The chemical problem at this site is to satisfy two kinds of surface at once. On the target, a DUF2116 family Zn-ribbon domain-containing protein from unclassified Bacteroidota, a helix and loop rich in acidic side chains lie beside strands bearing aromatic and aliphatic ones, with arginines close by. The binder is a nanobody. Every structure and binding effect here is computed, with nothing measured.

Target sequence: MKERKCLECSEVIYGRSDKKFCSDQCRNTFNNRTNSISNTYIRKVNYIIRKNRKILEESLENSEKDAIRINRKKLIDKGFNFDYYTNIYKTQNNKYYYFSYEYGFTKIDDEYYTVVLRREYLNE

Starting nanobody, the first baseline: QVQLVESGGGLVQAEGSLRLSCLVSGDIKNLGLMGWYRQAPGKQREFVARIAVSGKILYADSVRGRFTISKDNSKKTLYLQMGSLQPEDTAVYYCRLLDIDPYWGQGTQVTVSS

Numbering runs sequentially along each chain, without an antibody scheme, and all swaps are in the binder.

## Isoleucine at 54

Carrying isoleucine in place of Ser54, the binder is predicted to be weaker than the baseline. This CDR2 serine hydrogen-bonds to the target's Glu61, which isoleucine's side chain cannot do. The variant has no reliable pose, so that explanation is an inference.

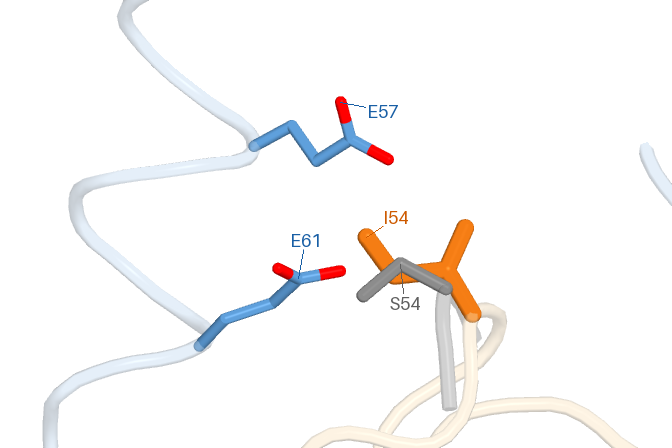
Isoleucine in place of Ser54 near Glu57 and Glu61, with the old side chain gray, the new orange and target residues blue. Here and below, any dashes link polar atoms that lie close in one sampled model; the description keeps to bonds found in a majority of the models.

## Glutamine at 50

With glutamine in place of Arg50, the binder is expected to underperform the baseline. From CDR2, arginine hydrogen-bonds to the target backbone at Leu60, Glu61, Ser63 and Lys65. Glutamine is shorter and neutral, presumably a poorer partner for these carbonyls, and the binder's placement becomes uncertain.

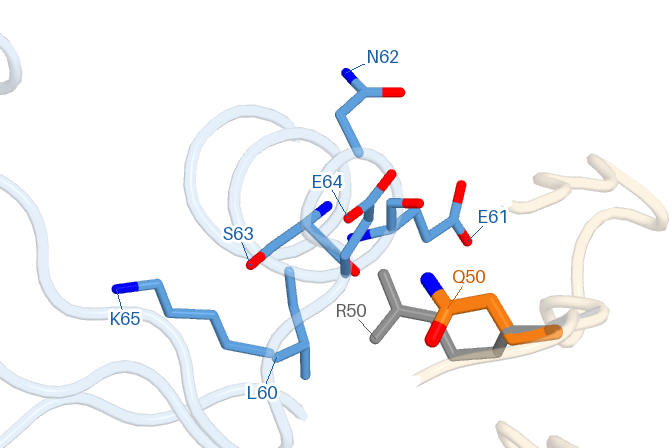
Glutamine in place of Arg50, laid onto the baseline pose beside target residues Leu60 to Lys65.

## Tyrosine at 33, alanine at 54

I'd call tyrosine in place of Leu33, together with alanine in place of Ser54, a predicted loss. Leu33, in CDR1, rests against the target's Leu60 and Leu117. Tyrosine may crowd them, while alanine lacks the hydroxyl for the target's Glu61. No dependable pose emerges, and neither swap can be singled out.

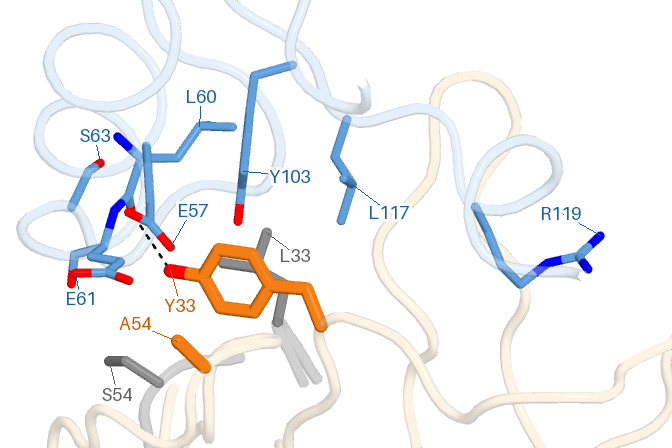
Tyrosine in place of Leu33 and alanine in place of Ser54, with target residues including Leu60, Glu61 and Leu117.

## Glycine at 50

With glycine in place of Arg50, the binder is predicted to bind worse, and its pose is unresolved. No side chain remains to reach the target backbone. Taken with glutamine, this suggests a need for a long, positively charged donor.

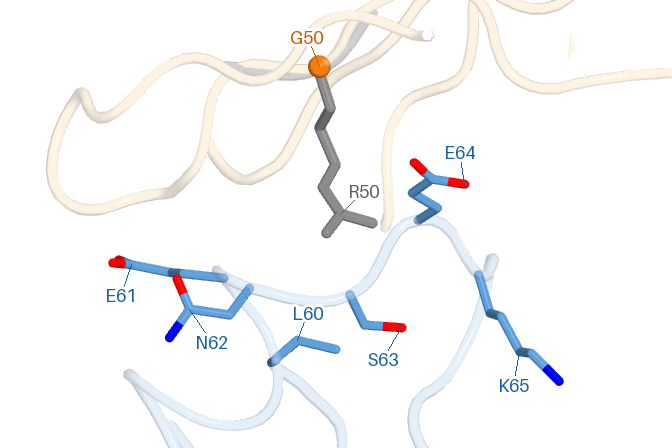
Glycine in place of Arg50, laid onto the baseline pose beside target residues Leu60 to Lys65.

## Phenylalanine at 98

The variant with phenylalanine in place of Leu98 is predicted to bind more strongly, and becomes the baseline. This CDR3 leucine packs against the target's Asp66, whereas the ring only grazes Asp66, Leu117 and Arg119. The binder's Arg96 gains a hydrogen bond to Asp66's backbone as its Tyr37 loses one to that residue. These contacts don't clearly explain the gain.

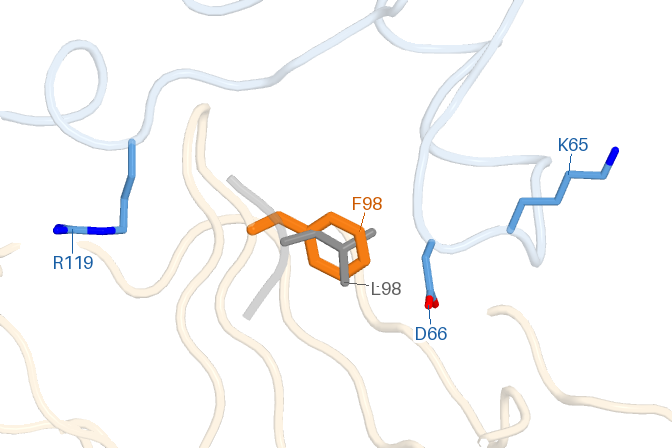
Phenylalanine in place of Leu98, with the target's Lys65, Asp66 and Arg119.

## Glycine at 99

With glycine in place of Asp99, predicted binding suffers. This CDR3 aspartate packs against the target's Arg119 and hydrogen-bonds to its backbone, while glycine makes only glancing contact. The binder's Arg96 also loses its backbone bond to Asp66. New target contacts from Tyr37, Phe98 and Asp101 apparently don't compensate here.

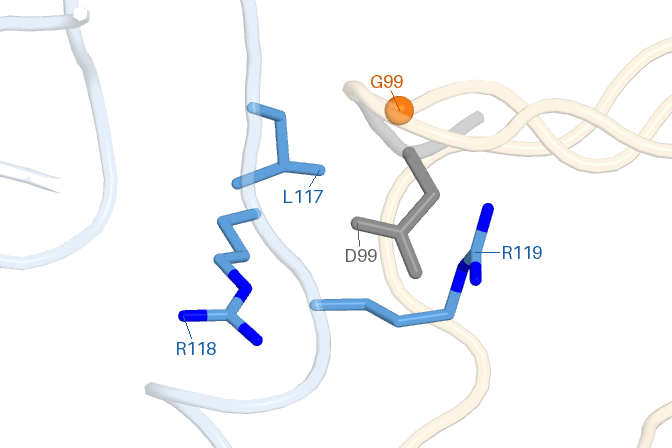
Glycine in place of Asp99, with the target's Leu117, Arg118 and Arg119.

## Glutamate at 101

Carrying glutamate in place of Asp101, the binder is expected to be no different from the baseline, which stays. Neither acid makes lasting target contact from this CDR3 position, so the extra length seems immaterial.

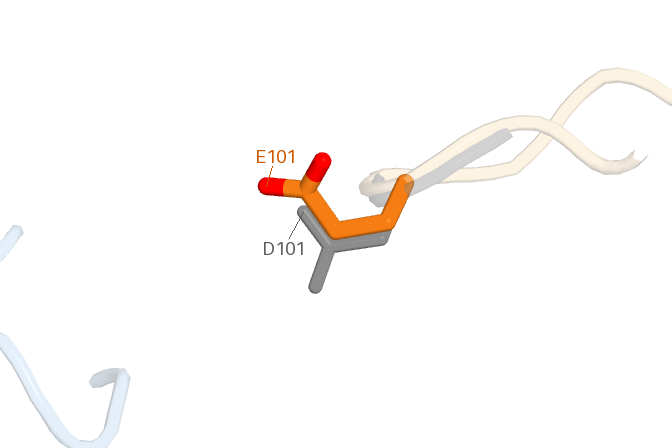
Glutamate in place of Asp101, with no target residue close enough to draw.

## Proline at 27

With proline in place of Asp27, the binder is predicted to track the baseline closely, and the swap is not kept. The CDR1 aspartate only brushes the target's Arg119, and proline has no steady contact. The binder's Asn30 and Leu31 gain backbone hydrogen bonds to Arg119, without evident benefit.

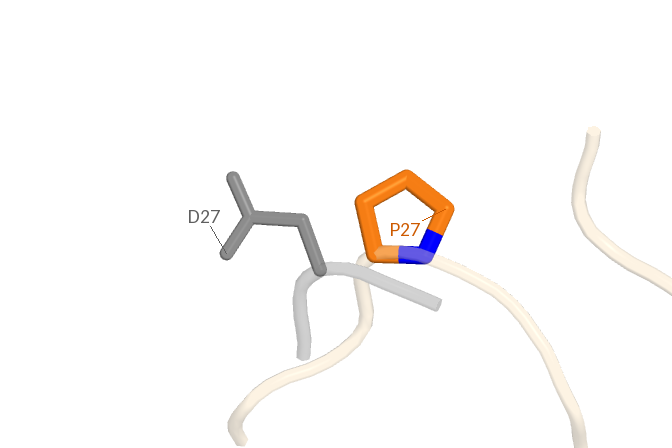
Proline in place of Asp27, with no target residue close enough to draw.

## Threonine at 54

I'd call threonine in place of Ser54 a loss for predicted binding. Threonine retains a hydroxyl that could reach the target's Glu61, yet no reliable pose results. A hydroxyl alone seems insufficient; perhaps the position also has no room for branching.

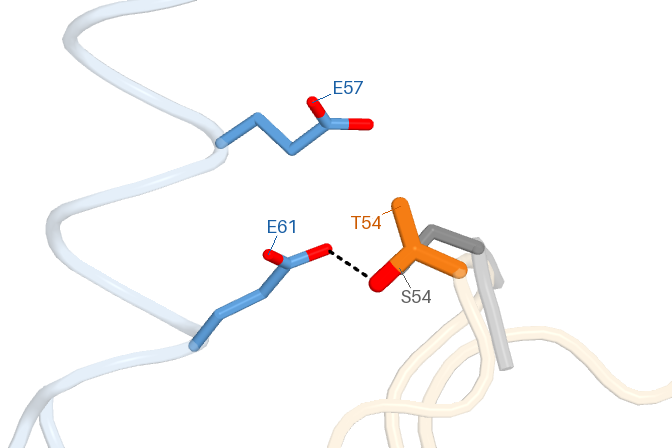
Threonine in place of Ser54, with the target's Glu57 and Glu61.

## Lysine at 50, valine at 100

With lysine in place of Arg50 and valine in place of Ile100, the binder is expected to bind far better, and both enter the baseline. Lysine keeps the positive charge and arginine's current backbone bonds to the target's Leu60 and Ser63. Valine, in CDR3, preserves isoleucine's packing on the target's Tyr89, Tyr97, Val116 and Arg118 and its backbone pairing with Leu117, losing the contact with Phe99.

The binder's Phe98 now packs against Asp66 and Ile68, and its Tyr37 bonds to Glu64's backbone, though Arg96 loses its salt bridge to Asp66. Smaller side chains may let the surfaces settle together, but the credit cannot be divided.

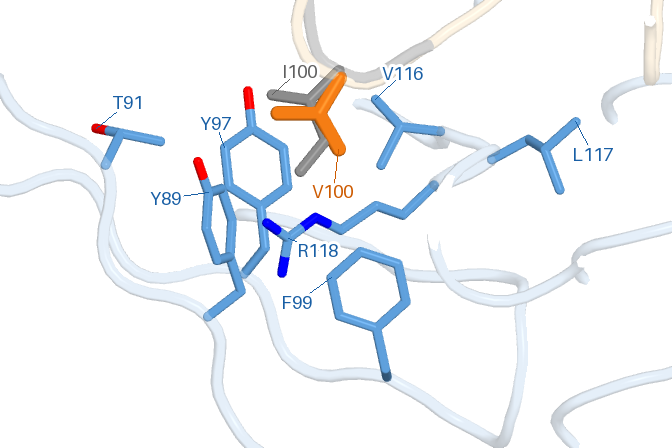
Valine in place of Ile100, with target residues including Tyr89, Tyr97, Val116 and Arg118.

## Tyrosine at 29, aspartate at 100

The variant with tyrosine in place of Lys29 and aspartate in place of Val100 is predicted to be far weaker, with no trustworthy pose. Lys29, in CDR1, packs against the target's Asn123. Burying a carboxylate in valine's largely hydrophobic seat is the likelier problem, but neither swap is isolated.

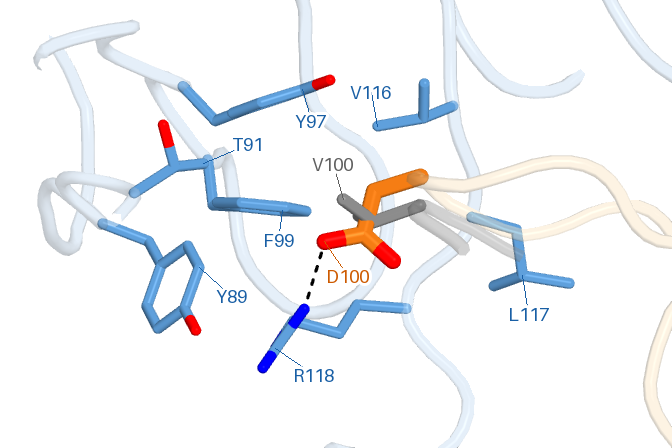
Aspartate in place of Val100, with target residues including Tyr89, Tyr97 and Val116.

## Tyrosine at 52

With tyrosine in place of Ala52, modelled binding suffers badly. This CDR2 alanine sits against the target's Glu61. Tyrosine adds packing on Leu60 and hydrogen bonds to the backbone of Leu60, Glu61 and Ser63, but the binder's Lys50 loses its bond to Leu60. The ring may be intruding on lysine's site.

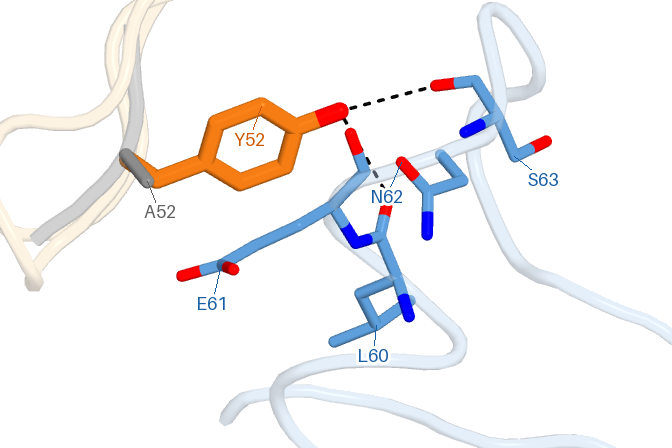
Tyrosine in place of Ala52, with target residues Leu60 to Ser63.

## Tyrosine at 98

Carrying tyrosine in place of Phe98, the binder is computed to be weaker. The ring gives up its packing on the target's Asp66 and Ile68 and just skims Leu117 and Arg119. The added hydroxyl may not fit where phenylalanine sits.

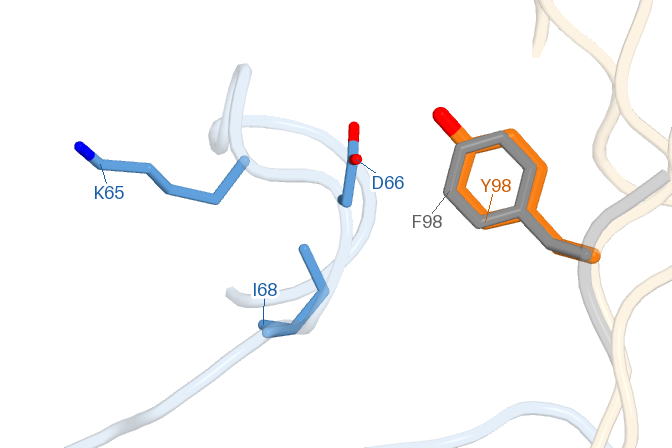
Tyrosine in place of Phe98, with the target's Lys65, Asp66 and Ile68.

## Glutamate at 99

With glutamate in place of Asp99, the binder is expected to fall far below the baseline. Glutamate keeps the backbone bond to the target's Arg119 and adds packing and a salt bridge there. However, the binder's Tyr37, Val53 and Phe98 lose contacts with Glu64, Leu117 and Asp66 respectively, suggesting that the longer acid unsettles the wider fit.

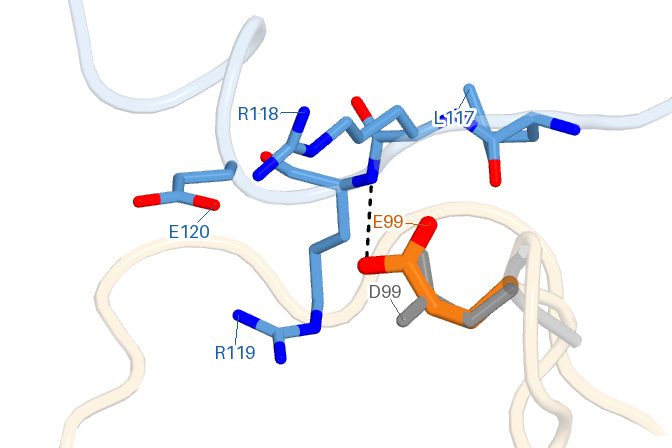
Glutamate in place of Asp99, with target residues Leu117 to Glu120.

## Tyrosine at 56

I'd call tyrosine in place of Lys56 a large predicted loss. Both residues pack against the target's Glu61 and hydrogen-bond to Asn62 from CDR2. Tyrosine, though, removes a positive charge beside an acidic helix, which may matter, and the binder's Leu33 and Val53 lose their hydrophobic contacts with Leu60 and Leu117.

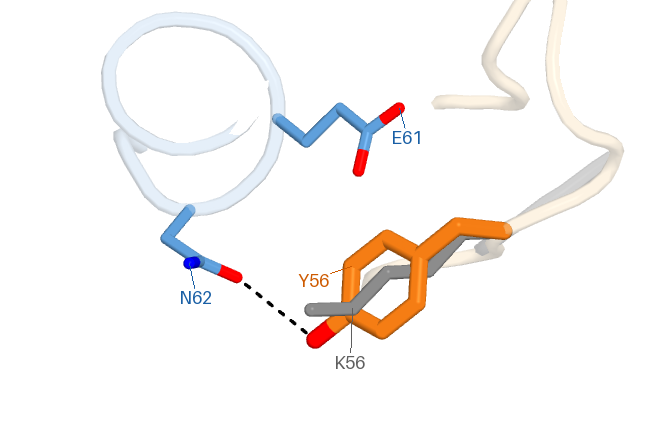
Tyrosine in place of Lys56, with the target's Glu61 and Asn62.

## Glutamate at 31

With glutamate in place of Leu31, the binder is predicted to bind far worse. Either residue scarcely reaches the target's Arg119, so direct contacts explain little. The binder's Val53 loses its packing on Leu117 and Leu122, hinting that this CDR1 leucine supports the neighboring loop.

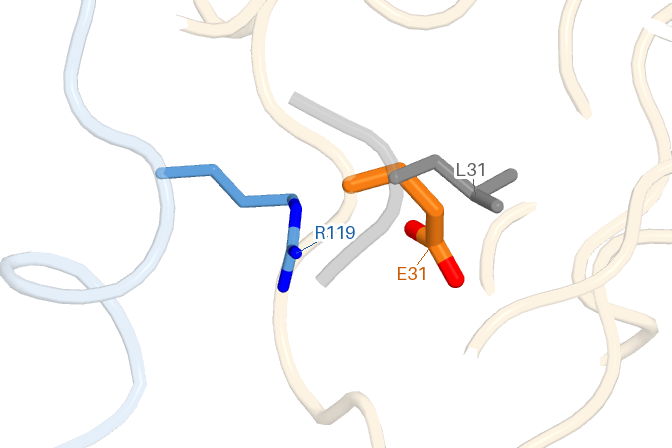
Glutamate in place of Leu31, with the target's Arg119.

## Glycine at 99 with Lys50 and Val100

The variant with glycine in place of Asp99, set against the present baseline, is predicted to bind more strongly and is carried forward. Aspartate's bond to the target's Arg119 backbone goes, and glycine only grazes Val116, Leu117 and Arg119. The binder's Phe98 gains a backbone hydrogen bond to Arg119, while its Ile28 loses contact there.

The same swap was unfavorable before Lys50 and Val100 arrived. Aspartate has since stopped packing against Arg119, so removing it may cost less, letting glycine's flexibility pay off.

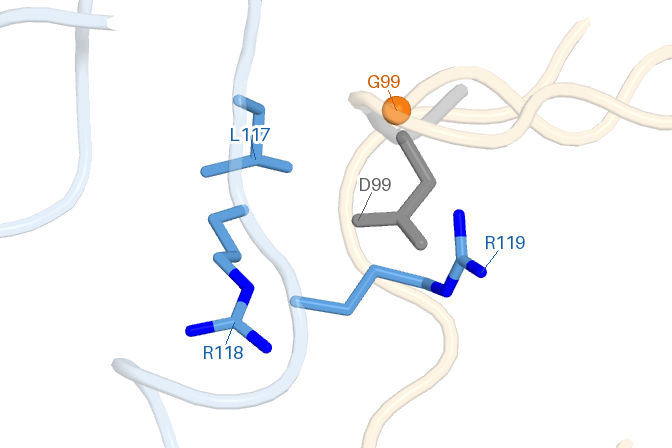
Glycine in place of Asp99, with the target's Leu117, Arg118 and Arg119.

## Lysine at 52

With lysine in place of Ala52, predicted binding suffers severely, and no convincing pose remains. A positive charge might seem suited to the target's Glu61, but, as with tyrosine, there is probably too little room.

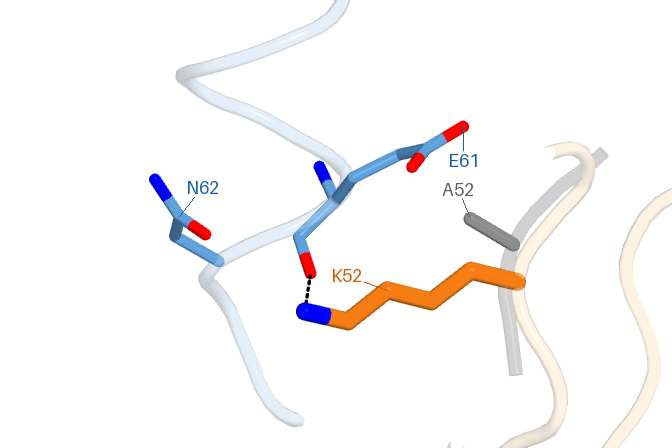
Lysine in place of Ala52, with the target's Glu61 and Asn62.

## Valine at 31, asparagine at 101

Carrying valine in place of Leu31 and asparagine in place of Asp101, the binder is expected to be far weaker. Valine, like leucine, hardly meets the target's Arg119, while Asn101 turns a faint contact with it into a backbone hydrogen bond. The binder's Phe98 loses its packing on Ile68. These changes scarcely explain so large a drop, and blame cannot be assigned.

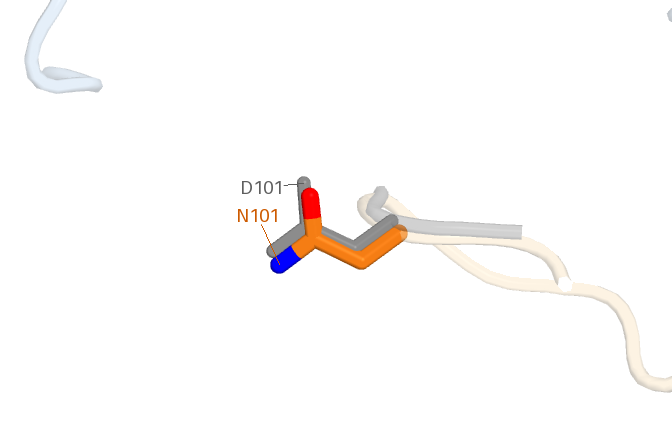
Asparagine in place of Asp101, with no target residue close enough to draw.

## What the target wants

The best design carries Lys50, Phe98, Gly99 and Val100. It is predicted to bind far better than the starting nanobody, with a confidently modelled interface.

Final sequence: QVQLVESGGGLVQAEGSLRLSCLVSGDIKNLGLMGWYRQAPGKQREFVAKIAVSGKILYADSVRGRFTISKDNSKKTLYLQMGSLQPEDTAVYYCRLFGVDPYWGQGTQVTVSS

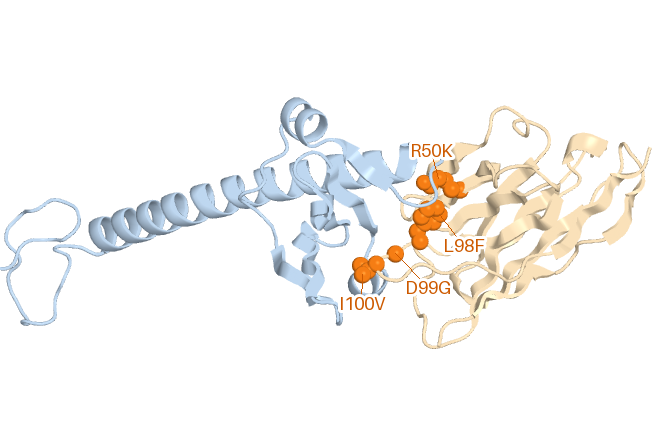
The final complex, with the target pale blue, the binder pale orange and side chains that differ from the start as orange spheres.

Along the target's acidic helix and loop, the predictions favor a positive donor at binder position 50 for the backbone of Leu60 and Ser63, a small alanine at 52, serine at 54 for Glu61, and lysine at 56 beside Glu61 and Asn62. The binder's Tyr37 and Arg96 hold the loop around Asp66.

On the strands, they favor a compact hydrophobic residue at binder position 100, seated against the target's Tyr89, Tyr97 and Val116 and pairing its backbone with Leu117. Phenylalanine suits 98, against the target's Asp66 and Ile68, and glycine suits 99, though only in the design carrying Lys50 and Val100.

The predictions argue against bulk at 52, branching at 54, a neutral residue at 50, tyrosine at 56 or 98, glutamate at 31 or 99 and, less certainly, an acid at 100. An added hydrogen bond or salt bridge seems worth little if the surrounding fit is disturbed.